Reshaping a minibinder against a mosquito C-type lectin

The target is a salivary C-type lectin from mosquitoes of the Culex pipiens complex. The site combines a short stretch of helix with several loops, and presents both hydrophobic side chains and many acidic ones. The binder is an 81-residue minibinder built from three helices. Nothing here was measured: every structure and every outcome comes from a computational model.

Target sequence: MFSKTVIGLVSFAVLCSLSGVQSDRPRYILQNTKVTYFEALRNCNDLGLQLASVNNAQDNTLLKAAIGTQTGPWWSAGTDLGDEMKWMWITSKNPFGYTNWAPGQPENADTNENCLIVGFPVGQGETRWKDEPCGTKYKYICEPKSEQRPNRAG

Starting binder sequence: SEEDRKELEETMKNIAKAAKKGEELKERYEAEGGKLPKNDPEYVKIMKFIKEKKKKFKKLAKKLNVTLEETVELQDKYYNQ

Computed backbone of the complex, before any changes:
């Protein structure tokens, strides 16, 4: 049934698939189901991933590439629920250094908006940030766990 | 302790109820074509209450070694009730 040429093509395709998947692993993985912040955190973990962080401008470039022309908002790992107005990434426990807040955000008077979306204002390819009530239902973004990605800034 | 844990959860429940009242007030203004002013007297009361209860929650959470992930889960439990 299979000739040497056919067997060779099948073997090559299988090897390319395996090696290509690991070396080209997407940094940002969009999820279209609308859920609360806690559900997003859990859902990413259930996939063997984690809720996404954006730690620098290079990360934001990768996020823009993953989003393409899609519109937000999406949950990220950002929260100040642990200490009001002290934003951190729940996944790494690192405080924010790099920020990309939309104009006028975060709204300091709204102490009930403790979780971070990206993609505000709503528009194609938007990645800027807003604080939102953690119980609001949005799409979300996962990323590989840090042990499965290049270490960026310690 | 069990008593401390119950107080922790009650404190989060009170925070969530106040936060919901704040959202309802914001929606009322928006329904009338406006925006909730920062100095609205009811809004100021709500925010002071939330701030006070968050301080209490933080102290209890530290005493009980409650994680940030558990805090997010507790808020989720009570916010959308």
């Amino acid at each position: 049934m299979f000739s040497k040429t056919v067997i060779g093509l099948v073997s090559f395709a299988v090897l390319c698939s395996l090696s290509g998947v690991q070396s080209d692993r997407p940094r940002y993985i969009l999820q279209n189901t609308k859920v609360t912040y806690f559900e997003a955190l859990r859902n990413c973990n259930d996939l063997g991933l984690q809720l996404a962080s954006v730690n620098n401008a290079q990360d934001n470039t990768l996020l823009k590439a993953a989003i393409g022309t899609q519109t937000g908002p999406w949950w990220s790992a950002g929260t100040d629920l642990g200490d009001e107005m002290k934003w951190m990434w729940i996944t790494s426990k690192n405080p924010f250094g790099y920020t990309n807040w939309a104009p006028g955000q975060p709204e300091n008077a709204d102490t009930n908006e403790n979780c971070l979306i990206v993609g505000f204002p709503v528009g194609q390819g938007e990645t800027r940030w807003k604080d939102e009530p953690c119980g609001t239902k949005y799409k979300y973004i996962c990323e590989p766990k840090s042990e499965q990605r290049p270490n960026r800034a310690g | 302790s069990e008593e401390d844990r119950k107080e922790l959860e009650e404190t989060m429940k009170n925070i969530a109820k106040a936060a919901k009242k704040g959202e309802e007030l914001k929606e009322r203004y928006e329904a009338e074509g406006g925006k909730l002013p920062k100095n609205d007297p009811e809004y100021v009361k709500i925010m002071k209450f939330i701030k006070e209860k968050k301080k209490k929650f933080k102290k209890l959470a530290k005493k009980l070694n409650v994680t940030l992930e558990e805090t997010v889960e507790l808020q989720d439990k009570y916010y959308n009730q």

Each step mutates the best design so far, called the current lead, and is compared with it. Mutations always refer to the binder.

Step 1. Y79, near the end of binder helix 3, rests against target P133 and G135. What does Y79N do?

Prediction: The mutation is neutral, and the starting design remains the current lead. N79 only grazes target G135, and binder N80 loses its hydrogen bond to that residue's backbone. The ring's packing seems to contribute little at this stage.

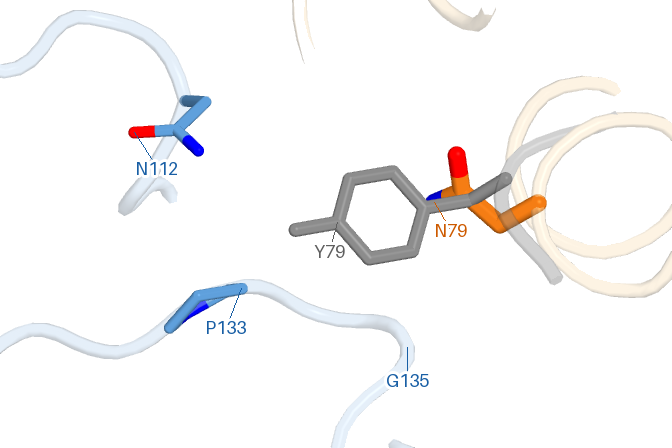
Y79N beside target N112, P133 and G135, with the old side chain gray, the new one orange and target residues blue, as in all the close-ups. These views use one predicted model apiece and draw its polar contacts as dashes; some don't hold up in repeat predictions, and the text doesn't count them.

Step 2. K54, in binder helix 2, forms a salt bridge with target E84 and a hydrogen bond to target N114. How does K54R compare?

Prediction: Binding is predicted to be stronger, and K54R is carried forward. R54 keeps the hydrogen bond to N114 but loses the salt bridge, while binder N80 gives up its bond to target G135. Arginine offers more hydrogen-bond donors than lysine, which may suit these acidic loops, but the contacts do not explain the gain.

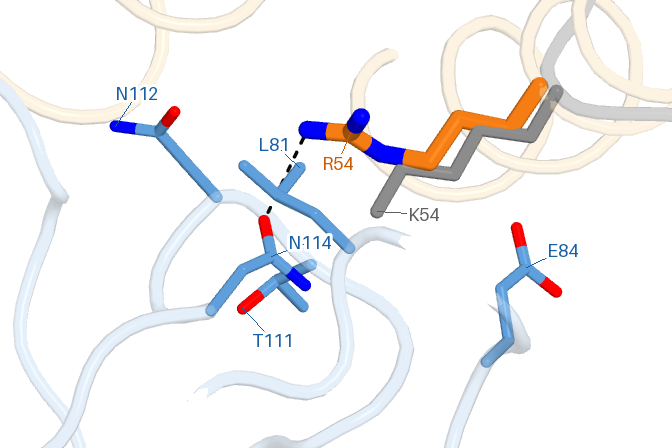
K54R with target L81, E84, T111, N112 and N114.

Step 3. N80, at the tip of binder helix 3, now only brushes target T36 and G135. What follows from N80S?

Prediction: The variant is predicted to bind more weakly and is dropped. S80 stays faintly in touch with T36 alone. The shorter side chain may fall short of G135, though so faint a contact is a thin explanation.

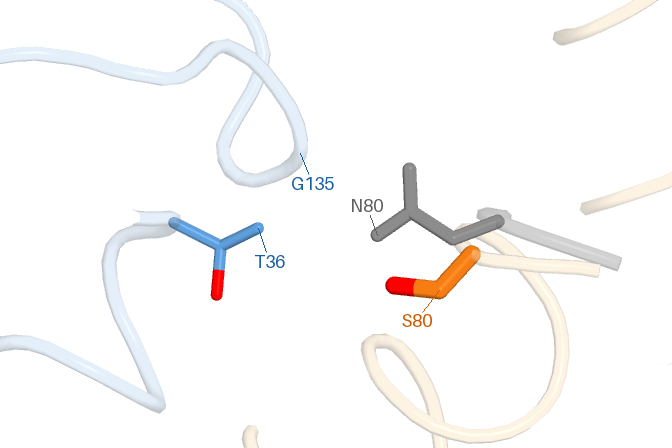
N80S with target T36 and G135.

Step 4. In the current lead, binder Y79 lies against target G135. What happens when Y79F removes its hydroxyl?

Prediction: The change is deleterious in the model, so tyrosine stays. F79 lies against target N112 instead, and binder R54 gains a hydrogen bond to N112. Since asparagine at 79 was tolerated earlier, the ring's move may matter more than the lost hydroxyl, but the cause is unclear.

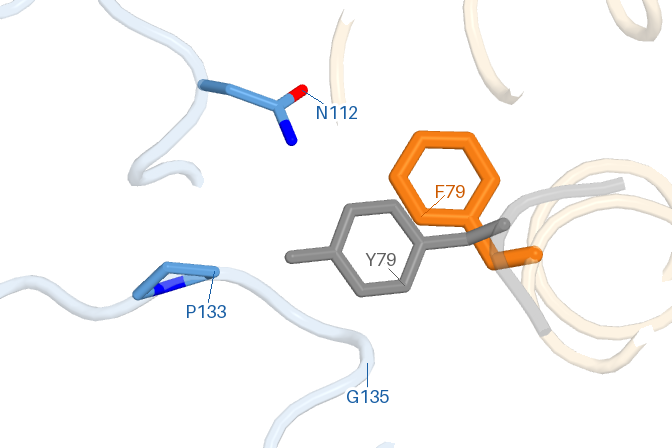
Y79F with target N112, P133 and G135.

Step 5. In binder helix 3, V72 nestles against target Y37, F38 and L81, E73 leans on F38, and N80 skims T36 and G135. What is the combined effect of V72E, E73K and N80G?

Prediction: Predicted binding is far weaker, with no reliable placement of the binder, and the set is discarded. Burying a glutamate among hydrophobic side chains is a plausible cause, although the other two mutations may share the blame.

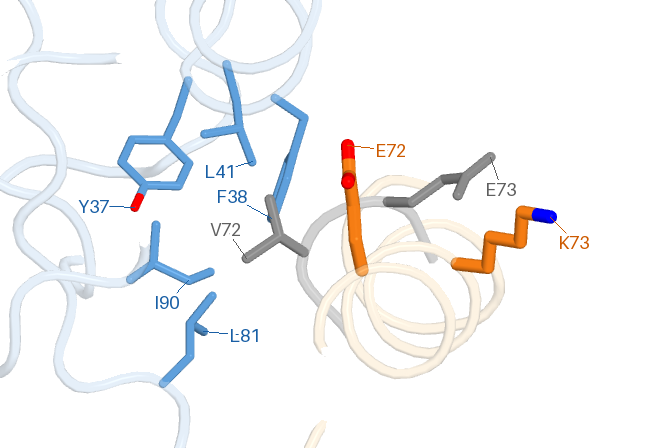
V72E and E73K with target Y37, F38, L41, L81 and I90.

Step 6. K58, in binder helix 2, pairs with target D83. In helix 3, Q75 touches target L81, while D76 hydrogen-bonds to target T36, contacts F38 and sits near the like charge of E39. How do K58P, Q75F and D76E fare together?

Prediction: The variant is predicted to bind more tightly, and all three mutations enter the current lead. P58 rests on target D83 without a salt bridge, F75 covers target F38 and L81, and E76 keeps contact with F38 while pairing with target R42. Binder R54 trades target N114 for the backbone of D80, and binder L68 shifts from target L81 to T79. Fuller hydrophobic packing and a better charge match probably help, but this step cannot apportion the credit.

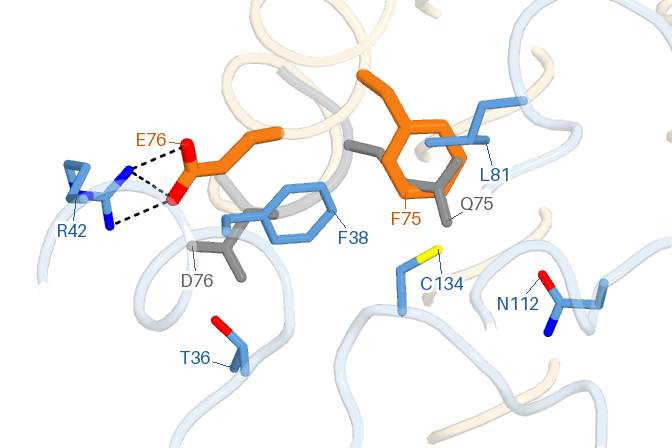
D76E and Q75F with target T36, F38, R42, L81, N112 and C134.

Step 7. E23, in binder helix 1, lies on target P133; I50, in helix 2, on target T111 and N112; and Y79 on target G135. What comes of E23K, I50P and Y79H?

Prediction: Weaker binding is expected, and none is kept. K23 reaches both P133 and G135, but P50 and H79 hardly meet the target. Binder K26 gains a salt bridge with target E132 while nearing the like charge of K130, and binder R54 loses a hydrogen bond to the target T111 backbone. Proline may disturb helix 2, though it is not tested alone.

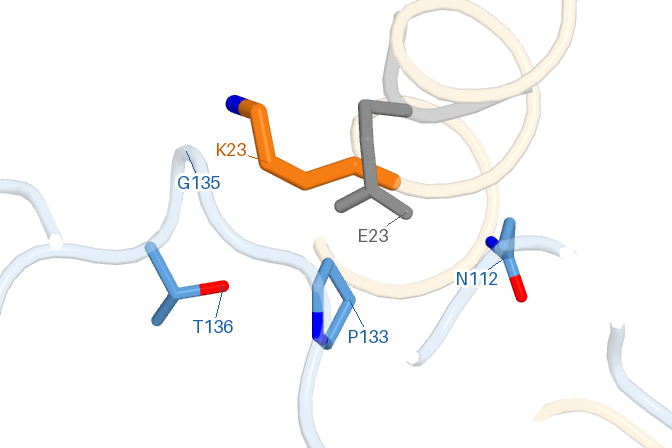
E23K with target N112, P133, G135 and T136.

Step 8. Binder L68, in helix 3, fits against target T79, M88 and I90. Binder K51 lightly touches target E84 and T111, and binder T71 just reaches target L81 and G82. What do K51W, L68V and T71W do?

Prediction: The set is predicted to be severely damaging and is rejected. The model finds no convincing complex. Valine may underfill the leucine's place, or the tryptophans may be too bulky, and these possibilities cannot be separated.

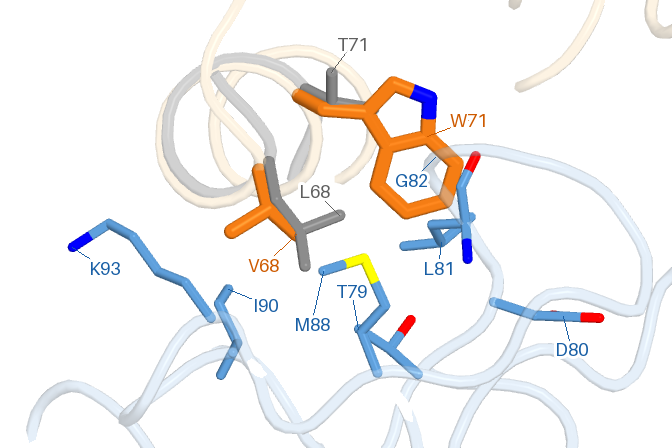
L68V and T71W, laid onto the earlier design's pose, with target T79, D80, L81, G82, M88, I90 and K93.

Step 9. G22, in binder helix 1, has no steady target contact. M47, in helix 2, lies along target T111 and N112, and T71 borders target L81 and G82. What is the result of G22A, M47Q and T71I?

Prediction: Predicted binding is essentially unchanged, and the current lead stands. A22 grazes target N112, Q47 touches D110 and hydrogen-bonds to T111 and N112, and I71 settles on L81 and G82. Added contacts need not add up to a gain, perhaps because exposed hydrogen bonds merely replace those made with water.

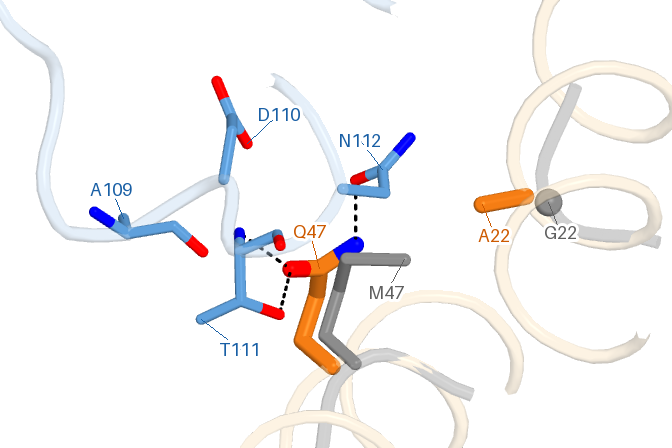
M47Q and G22A with target A109, D110, T111 and N112.

Step 10. Binder Y79 still rests on target G135, but the current lead now includes the step 6 mutations. What does Y79F do in this setting?

Prediction: It is predicted to be neutral and is not adopted. This time F79 stays on G135, suggesting that the hydroxyl is dispensable when the ring holds its place. One mutation can fare differently in different backgrounds.

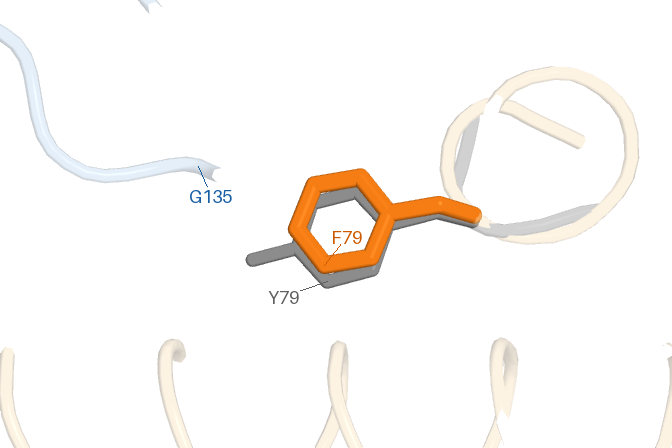
Y79F with target G135.

Step 11. Binder E76 contacts target F38 and forms a salt bridge with target R42. What happens on restoring aspartate with E76D?

Prediction: The model expects weaker binding, so E76 stays. D76 retains both contacts. Elsewhere, binder R54 loses its hydrogen bond to the target T111 backbone and touches L81, while binder K51 pairs with target D110. The shorter side chain may hold R42 only by shifting the binder, which would make reach matter alongside charge.

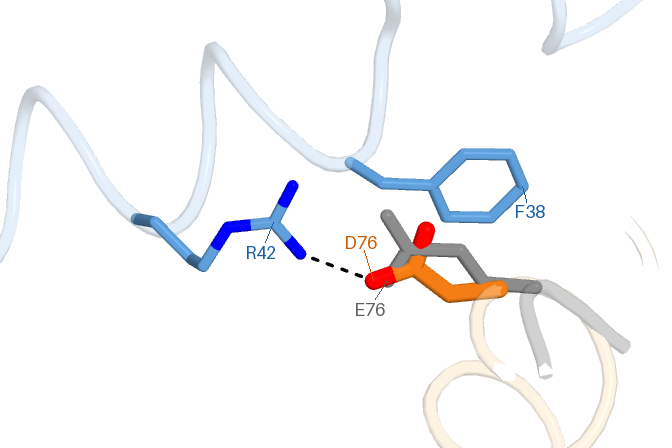
E76D with target F38 and R42.

Step 12. Binder R54 hydrogen-bonds to the backbones of target D80 and T111, pairs with the charge of D80 and touches E84. F57, also in helix 2, skims target G82, and E69, in helix 3, contacts target I90 and pairs with K93. How do R54H, F57Y and E69K fare?

Prediction: The variant is predicted to bind far more weakly, has no dependable pose and is set aside. Histidine lacks arginine's reach and steady charge, and K69 would face the positive target K93. Either could be responsible, and a part for F57Y is not excluded.

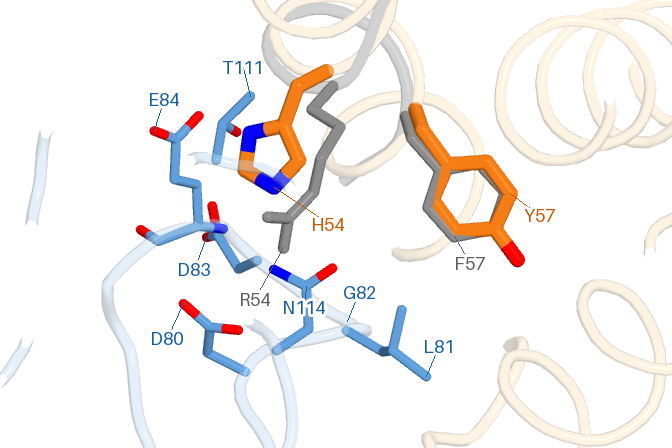
R54H and F57Y, laid onto the earlier design's pose, with target D80, L81, G82, D83, E84, T111 and N114.

Step 13. Binder E23 holds its charged side chain against target P133. What is the effect of E23L?

Prediction: The mutation is predicted to be advantageous and joins the current lead. L23 covers target P133 and G135. Binder K26 and K38 gain salt bridges with target E132 and E113 respectively, and the backbone of binder A19 hydrogen-bonds to target N112, while binder M47 leaves N112. Leucine probably suits this nonpolar spot and removes a negative charge near acidic loops. Lysine reached the same spot in step 7, but its companion mutations obscure the comparison.

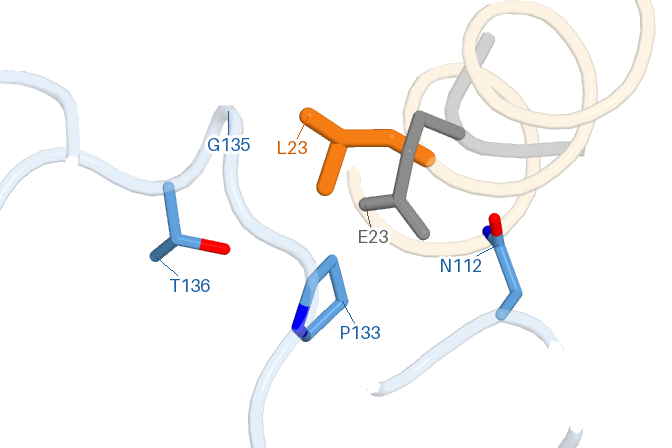
E23L with target N112, P133, G135 and T136.

Step 14. Binder P58 rests on target D83, binder L68 on target T79, M88 and I90, and binder V72 on target F38, L81 and I90. What follows from P58I, L68A and V72E?

Prediction: Predicted binding is much weaker, no credible pose emerges, and the current lead is retained. As in steps 5 and 8, shrinking L68 or charging V72 accompanies a large loss. This points to the hydrophobic patch, without isolating either position.

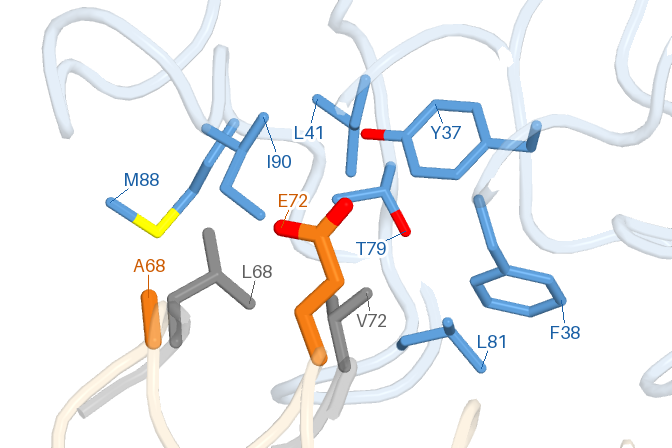
V72E and L68A, laid onto the earlier design's pose, with target Y37, F38, L41, T79, L81, M88 and I90.

Step 15. Binder E76 touches both the ring of target F38 and the charge of target R42. How does E76Y compare?

Prediction: The swap is predicted to be deleterious and is not kept. Y76 contacts F38 but cannot form the salt bridge, and binder R54 loses a hydrogen bond to the target L81 backbone. Together with step 11, this suggests that the position needs both negative charge and glutamate's length.

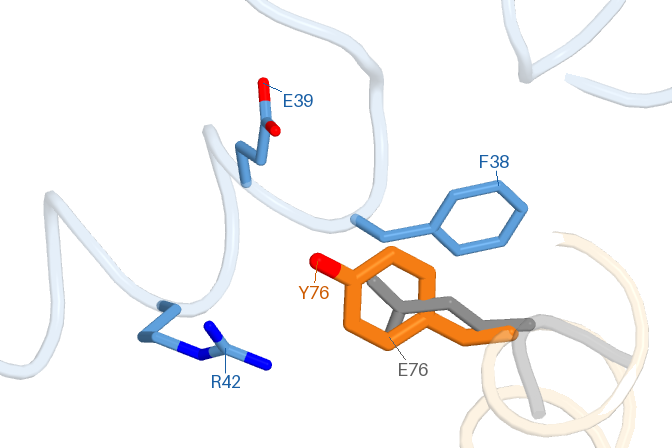
E76Y with target F38, E39 and R42.

Step 16. Binder P58 sits against target D83. What does P58Q change?

Prediction: The mutation is predicted to be tolerated, without a gain, so P58 remains. Q58 keeps the contact and adds a hydrogen bond to D83. Proline itself therefore seems unnecessary here.

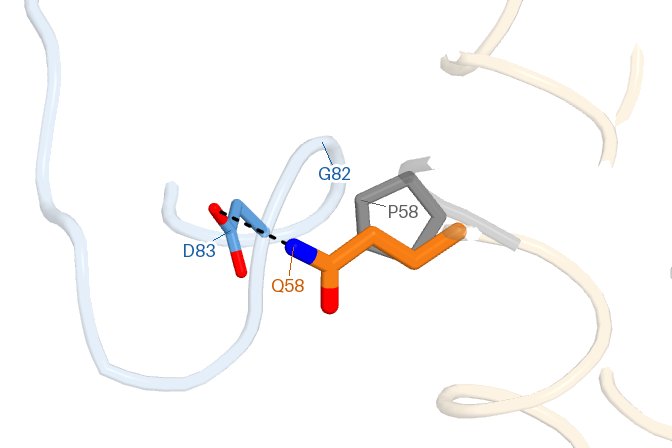
P58Q with target G82 and D83.

Step 17. Binder A19 hydrogen-bonds through its backbone to target N112. Binder M47 touches target D110 and bonds through its backbone to T111, and binder F57 skims target G82. What do A19Q, M47Y and F57Y do together?

Prediction: The variant is predicted to bind more weakly and is dropped. Q19 touches N112 and hydrogen-bonds to target N114 and the T111 backbone, Y47 lies on D110, and Y57 still only skims G82. However, binder K38, Y43 and I50 lose contacts with target E113, D110 and N112 respectively. The larger side chains may crowd this loop, though no single one can be blamed.

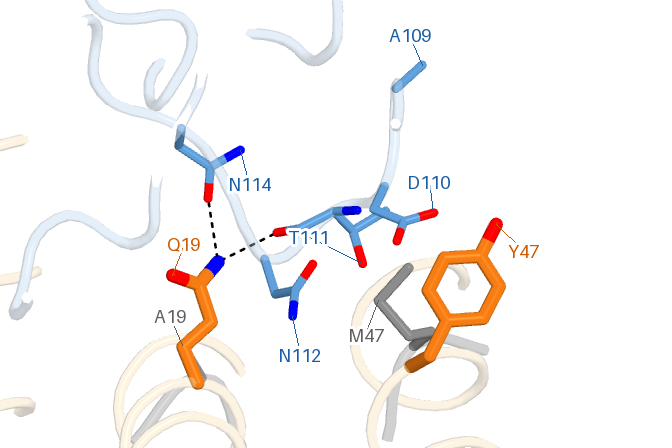
M47Y and A19Q with target A109, D110, T111, N112 and N114.

The best design overall is the step 13 lead, carrying E23L, K54R, K58P, Q75F and D76E. Its predicted binding is far stronger than that of the starting design, and its interface is modelled with confidence.

Final binder sequence: SEEDRKELEETMKNIAKAAKKGLELKERYEAEGGKLPKNDPEYVKIMKFIKEKRKKFPKLAKKLNVTLEETVELFEKYYNQ

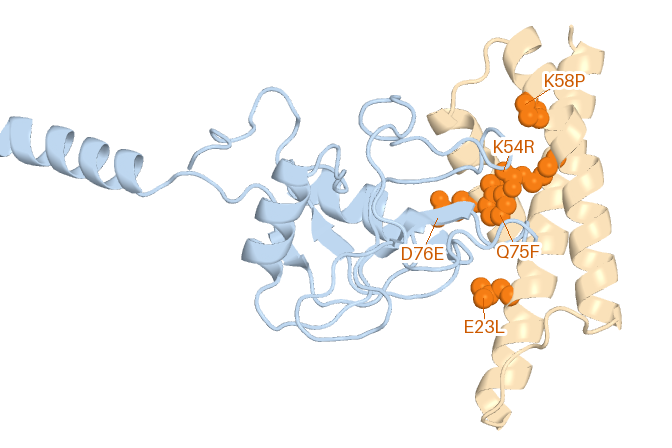
The final complex, with the target pale blue, the binder pale orange and the side chains that differ from the start as orange spheres.

For this target, the predictions favor hydrophobic side chains at binder positions 68, 72 and 75, covering target F38, L81, M88 and I90, although that evidence comes from combined mutations. Single mutations support leucine at 23 against target P133 and G135, arginine at 54 beside the target D80 to E84 loop, and glutamate at 76 facing target R42. In the final model, binder K26 and K38 meet the target's acidic residues, E69 pairs with target K93, and Y43, M47 and I50 line the target D110 to N112 loop. Positions 58 and 79 allow some variety, with 79 depending on its background.

The predictions argue against shortening E76 or replacing it with tyrosine and, less directly, against a charge at 72, a smaller residue at 68, proline at 50, histidine at 54 and lysine at 69. They favor side chains that match the local charge and shape while preserving neighboring contacts, since extra hydrogen bonds alone do not reliably strengthen predicted binding.